Researcher: The site centers on a helical asparagine, touched by all three CDR loops of a nanobody. The target is L-dopachrome isomerase from Desulfatibacillum, possibly one domain of it.

Target sequence: MPLIKIETNQAISEPARQGVMEKASAFVANLFGKTEQYVMVTLEPGKDMMFGATTGPTAQVTIKKIGLDAEKCSEYAKAVCDFLQQELDVPPDRVFAAFEDVNPKQLGWNGKTFG

Starting nanobody: DVQLVESGGGLVQAGGSLRVSCAASGRTSSLLVAGWFRQAPGKEREFVAAIILIAGNTYYADSVKGRFTISRDSAKNTVYLQMNSLKPEDTAVYYCAAAPYVPTSELGQPSGYDYWGQGTQVTVSS

Predicted starting complex, target first:
């Protein structure tokens, strides 16, 4: 059950947005060894963003997961950077990737929590 | 770009064991999935096994479960297929495949994979 939110100033045409979301879903499922059944993707292209006092291509990725392995976040961050460079043409040095371990008692689905 | 090179194929008697290897070079850090496919003469390329490189999850075709083991050595950028209890029907060219990511429904499909090796022959004599 991972959630991924991608915020970027890069433009993605309306017809291409679904394809990008499908790729992000497969990517994050593979990243954590999960099926896509409980993956949620939020894609926010064309945002007003500045990084390092400049407006060149940049992105912020937030990933929430129950049971996030903090010792692997270095590997996860590298994988996120590679994904964003390949799919959105965002250079790795202009990416923030934030990983949040979610308490199962505080994440709801289908009217219940996981905890 | 990514190059995959298989090695370790050969001739082995039925009931024997063999390990094939796939060495990856190039932009390998972006790869999340590696797998093995095989192709016997006159047949289509079929799925053998896959591994999710960060998470470690493994997947196998029914015909090889319990006999074959996929593993990896991340320090060497190498994926292995240990083949035990070999049968004549395991005779095929074995191909290494890899991708940055593969949709769950396509893990067993050749179309899910972006990079392919040239193959290594495994021959199991009766």
């Amino acid at each position: 059950m991972p959630l991924i939110k991608i915020e970027t100033n890069q433009a993605i045409s309306e017809p291409a947005r679904q394809g990008v979301m499908e790729k992000a879903s497969a990517f994050v499922a593979n990243l954590f060894g999960k099926t896509e059944q409980y993956v949620m993707v939020t894609l926010e292209p064309g945002k007003d963003m500045m990084f390092g006092a400049t407006t060149g291509p940049t992105a912020q990725v937030t990933i929430k997961k129950i049971g996030l392995d903090a010792e692997k976040c270095s590997e996860y961050a590298k994988a996120v950077c590679d994904f964003l460079q390949q799919e959105l043409d965002v250079p790795p040095d202009r990416v923030f990737a934030a990983f949040e371990d979610v308490n199962p008692k505080q994440l709801g689905w289908n009217g219940k929590t996981f905890g | 770009d990514v190059q995959l090179v298989e090695s370790g194929g050969g001739l082995v008697q039925a009931g024997g064991s063999l390990r094939v290897s796939c060495a990856a070079s190039g932009r390998t850090s972006s790869l999340l999935v590696a797998g093995w496919f095989r192709q016997a003469p006159g047949k289509e390329r079929e799925f053998v096994a896959a591994i999710i490189l960060i998470a470690g999850n493994t997947y196998y075709a029914d015909s090889v479960k319990g006999r074959f083991t996929i593993s990896r050595d991340s320090a060497k950028n190498t994926v292995y297929l240990q083949m035990n209890s070999l049968k004549p029907e395991d005779t095929a060219v074995y191909y290494c495949a890899a991708a940055p990511y593969v949709p769950t429904s396509e893990l067993g499909q050749p179309s899910g994979y972006d990079y392919w090796g040239q193959g290594t022959q495994v021959t199991v004599s009766s």

What holds them together?

Modeller: Structures and effects on binding alike are a prediction model's presumably sensible guesses, not measurements. Numbering is sequential along each chain, with no antibody scheme. That asparagine, target N30, touches binder L32, V33, I52 and Y101 and hydrogen-bonds to the backbone of binder V102. Around it, the nanobody meets the target's G33 to E36 loop and a second helix, spanning K72 to E87.

Researcher: What does the binder swap N57R do?

Modeller: N57, in CDR2, rests against target G33 and hydrogen-bonds to its backbone. The mutant is strongly disfavored by the calculation, so the starting sequence remains the working design. No reliable pose emerges. Arginine is probably too long to reproduce that close backbone contact.

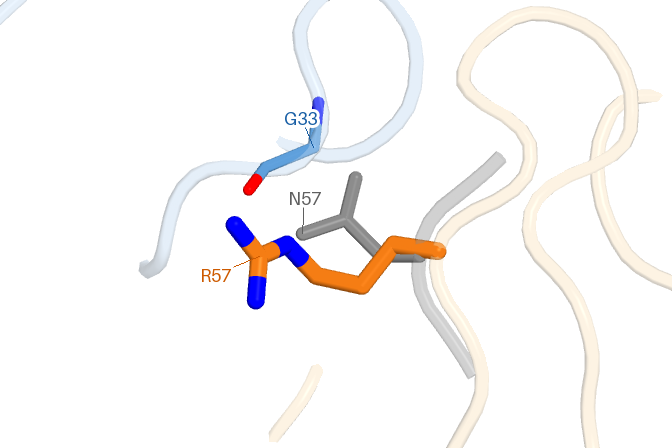
Binder N57R near target G33, overlaid on the earlier pose, with the old side chain gray, the new one orange and the target blue. Here and below, any dashes link polar atoms that lie close in one sampled model; the description keeps to bonds found in a majority of the models.

Researcher: And I54V together with Y101M?

Modeller: Binder I54 touches target E75 and Y76, and its backbone hydrogen-bonds to K72. Binder Y101 lies against target K23, A26, F27, N30 and F83 and hydrogen-bonds to E87. The pair is predicted to be very damaging, and the nanobody cannot be placed with confidence. Losing tyrosine's ring and hydroxyl is a plausible cause, but the valine may contribute.

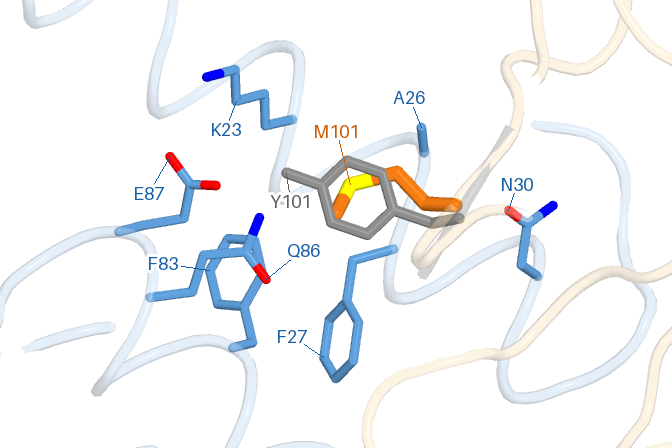
Binder Y101M among target K23, A26, F27, N30, F83 and E87.

Researcher: What about I54L with T104E?

Modeller: I54 has the contacts just described, while T104, in CDR3, touches target T35 and bonds through its backbone to target E36. This mutant is predicted to bind better and becomes the working design. L54 retains only target E75. E104 keeps threonine's contacts, adds packing against target E36 and hydrogen-bonds to its backbone, despite their like charges. Binder S29 also gains a hydrogen bond to target K78. A closer fit to the loop may outweigh the repulsion, though neither swap can be credited alone.

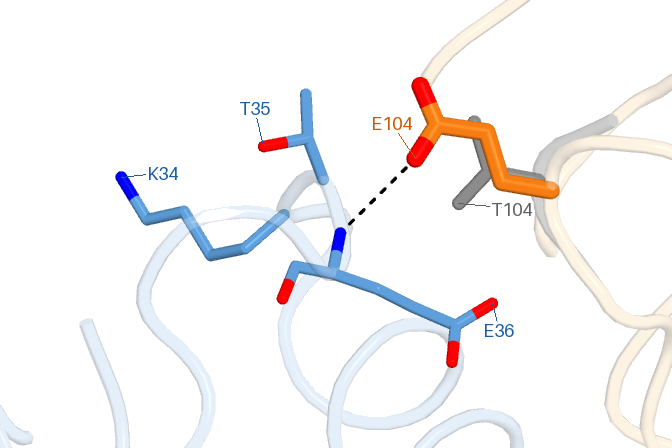
Binder T104E beside target K34, T35 and E36.

Researcher: How does S29F fare?

Modeller: S29, in CDR1, makes that new bond to target K78. The swap is favored by the calculation and is carried forward. F29 gives up the bond and leans on target D82, while neighboring binder S30 gains a hydrogen bond to D82. The benefit may come from the ring's packing, a better seated serine, or both.

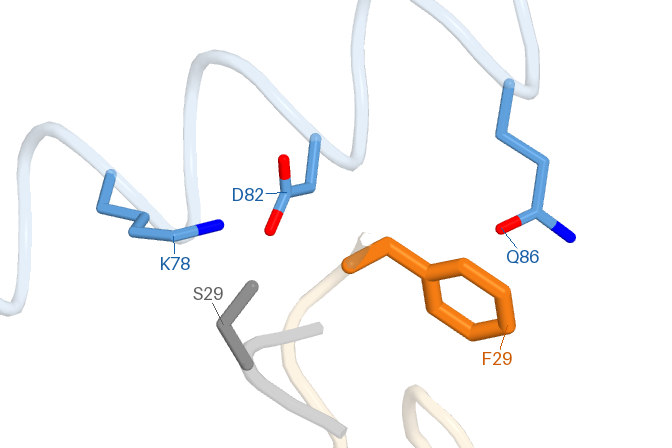
Binder S29F near target K78, D82 and Q86, with the old binder overlaid on the new pose.

Researcher: What happens with Y101H plus P103G?

Modeller: Binder Y101 bridges the two target helices, and binder P103 sits against target A26. Together the swaps are predicted to be very harmful, leaving no trustworthy pose. Histidine may fill the tyrosine's space poorly, and glycine may loosen CDR3, but their effects cannot be separated.

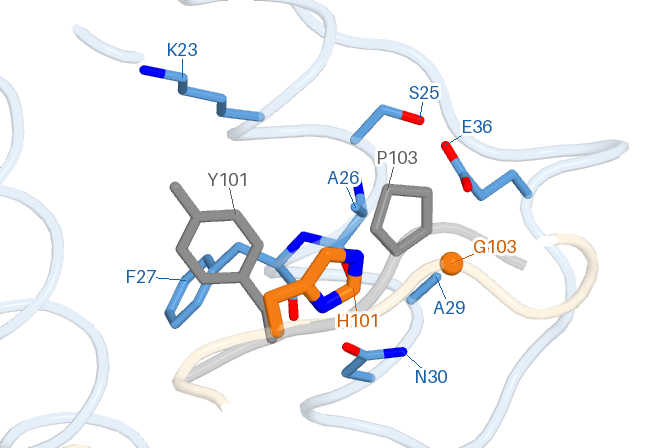
Binder Y101H and P103G overlaid on the earlier pose, near target K23, A26, F27, N30 and E36.

Researcher: And P103D alone?

Modeller: The proline's contact is with target A26. This mutant is predicted to bind far worse. D103 loses that packing and sits near target E36. Repulsion between the carboxylates is a likely reason, especially with binder E104 already close by.

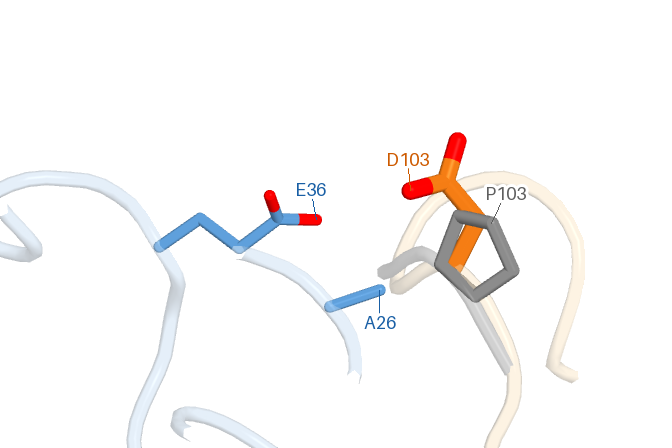
Binder P103D with target A26 and E36.

Researcher: What about A55P combined with E104D?

Modeller: Binder A55 only grazes target F32 and G33, while binder E104 touches target T35 and hydrogen-bonds with E36. The combination is disfavored by the calculation. P55 packs against both of those neighbors, and D104 preserves the hydrogen bonds and the nearby like charge while packing against target T35 and E36. The contacts don't explain the decline. Proline might strain CDR2, or the shorter acid might fit less comfortably.

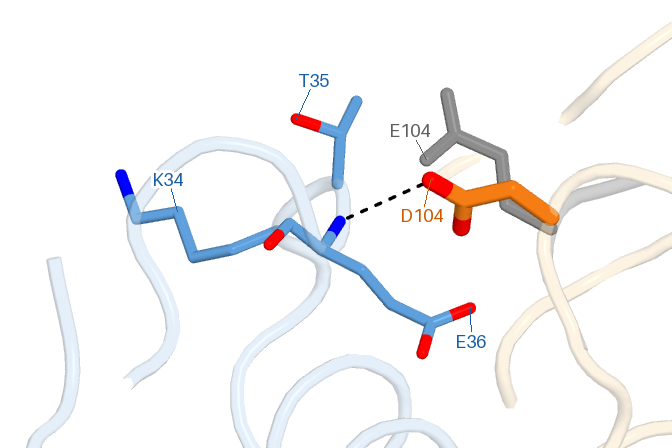
Binder E104D beside target K34, T35 and E36.

Researcher: What does S30I do?

Modeller: Binder S30 touches target A79 and hydrogen-bonds to target D82 through both backbone and side chain. The swap is predicted to be harmful. I30 rests against D82 with neither bond and no A79 contact, suggesting that a greasy side chain is a poor substitute for a hydroxyl beside this carboxylate.

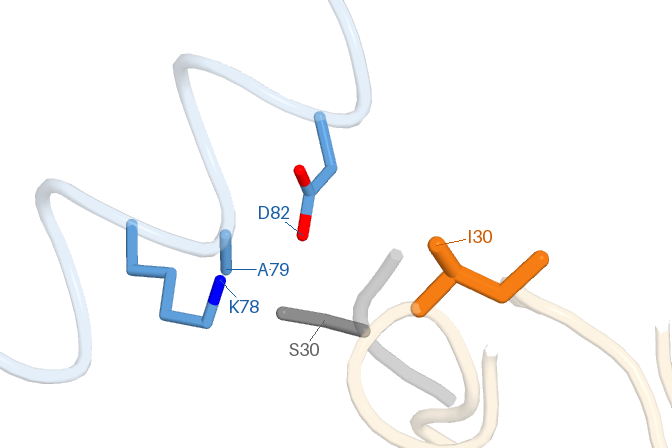
Binder S30I near target K78, A79 and D82.

Researcher: How about P103F?

Modeller: It replaces the proline lying on target A26. The swap is predicted to be tolerated, with no real gain, so the working design keeps proline. F103 reaches target E22, K23 and A26, and binder L54 picks up target Y76, but the backbone of binder E104 loses its bond to target E36. These changes may cancel.

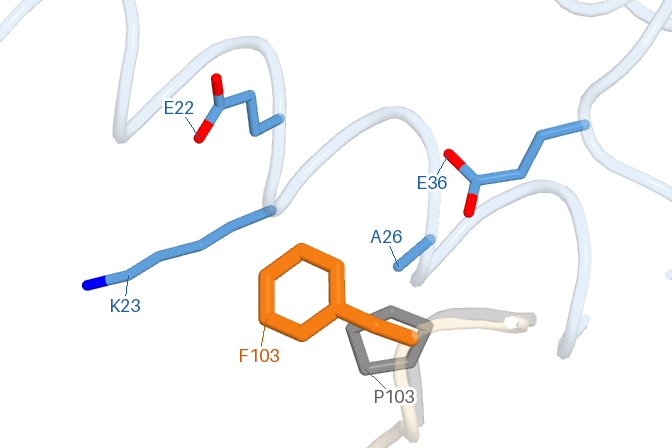
Binder P103F with target E22, K23, A26 and E36.

Researcher: And S30Y?

Modeller: The serine again starts against target A79, bonded to D82. The mutant is predicted to bind worse. Like isoleucine, Y30 merely packs against target D82. Its hydroxyl probably lies too far from the backbone to stand in for serine's.

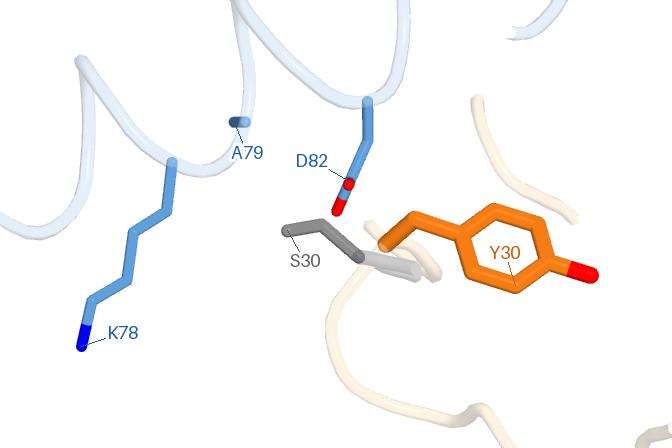
Binder S30Y near target K78, A79 and D82.

Researcher: What comes of A55N?

Modeller: A55 sits in CDR2, just brushing target F32 and G33. This swap is predicted to be severely damaging. N55 hydrogen-bonds to the backbone of target F32, and binder L54 gains target Y76, but binder N57 no longer packs against target G33. The larger side chain may displace N57, at a cost the new bond cannot repay.

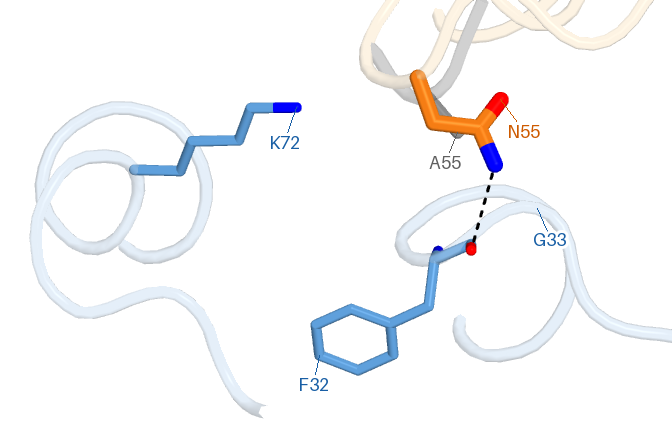
Binder A55N beside target F32, G33 and K72.

Researcher: What about P103K?

Modeller: Proline's packing on target A26 is again at stake. Lysine is predicted to be harmless but no improvement, and is not kept. K103 only skims target E22, A26 and E36. Proline's ring therefore seems dispensable, which supports charge as the trouble with aspartate.

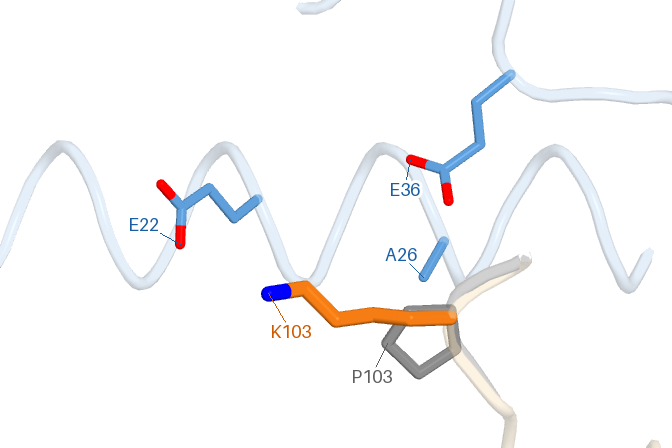
Binder P103K with target E22, A26 and E36.

Researcher: How does I52F fare?

Modeller: I52, in CDR2, touches the central asparagine, target N30. The swap is predicted to be advantageous and joins the working design. F52 spans target N30 and G33, while binder A55 now packs against target F32 and binder E104 against target E36. The broader ring probably fills space where the helix meets the loop, helping its neighbors settle.

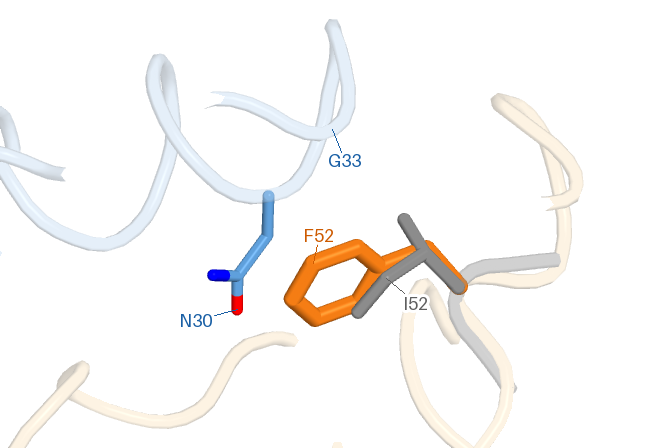
Binder I52F beside target N30 and G33.

Researcher: And P100F?

Modeller: P100, in CDR3, hardly reaches target Q86. The mutant is predicted to bind about as well as the working design, which stays unchanged. F100 lies against target F27, D82 and F83. The contacts don't explain why this extra packing brings no gain, though losing proline's rigidity could offset it.

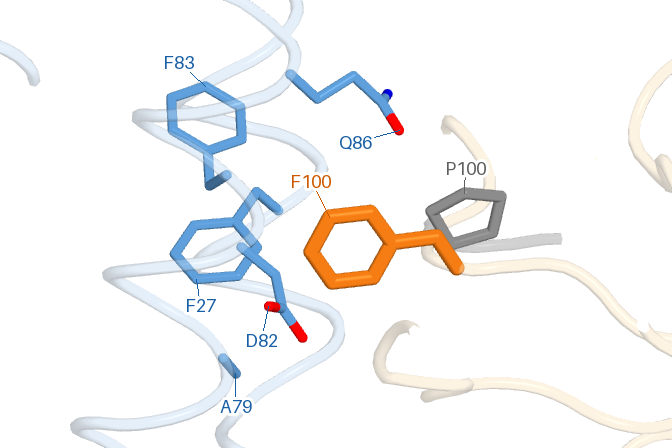
Binder P100F among target F27, A79, D82, F83 and Q86.

Researcher: What does P103F do with F52 present?

Modeller: P103 still rests on target A26. The swap is neither favored nor disfavored by the calculation, so proline stays. F103 again covers target E22, K23 and A26. Binder S30 gains packing against target D82, while binder E104 loses its packing against target E36. In both backgrounds, the ring seems to gain contact at its neighbor's expense.

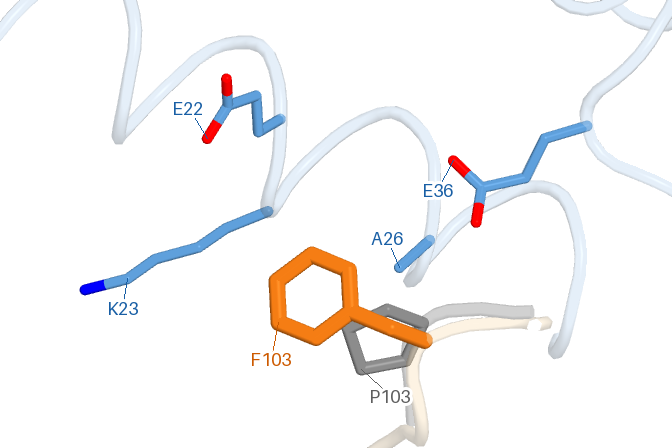
Binder P103F near target E22, K23, A26 and E36.

Researcher: Which design comes out best overall?

Modeller: The one carrying S29F, I52F, I54L and T104E. It is predicted to bind far better than the start, and its interface is modelled with confidence.

Final nanobody: DVQLVESGGGLVQAGGSLRVSCAASGRTFSLLVAGWFRQAPGKEREFVAAIFLLAGNTYYADSVKGRFTISRDSAKNTVYLQMNSLKPEDTAVYYCAAAPYVPESELGQPSGYDYWGQGTQVTVSS

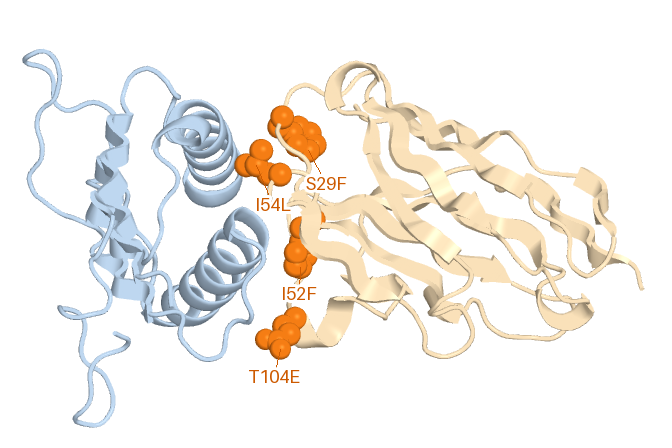
The whole final complex, with the target pale blue, the binder pale orange and side chains that differ from the start as orange spheres.

Researcher: So what does this target want from a binder?

Modeller: The predictions favor enclosing target N30 with hydrophobic and aromatic side chains, from binder L32, V33, F52 and Y101, plus a backbone hydrogen bond from V102. Tyrosine at 101 looks worth keeping, although it is only ever replaced alongside another swap. At target D82, they favor an aromatic ring at binder position 29 beside a small hydrogen-bonding serine at 30. Along the target's loop, they favor a small alanine at binder 55 and asparagine at 57, with glutamate at 104 supported only jointly with leucine at 54.

They disfavor bulk at binder 30, asparagine at 55, arginine at 57 and aspartate at 103, close to target E36. Phenylalanine at binder 100 or 103 adds contact without predicted benefit, so extra packing seems most useful where it also leaves the neighboring contacts well seated.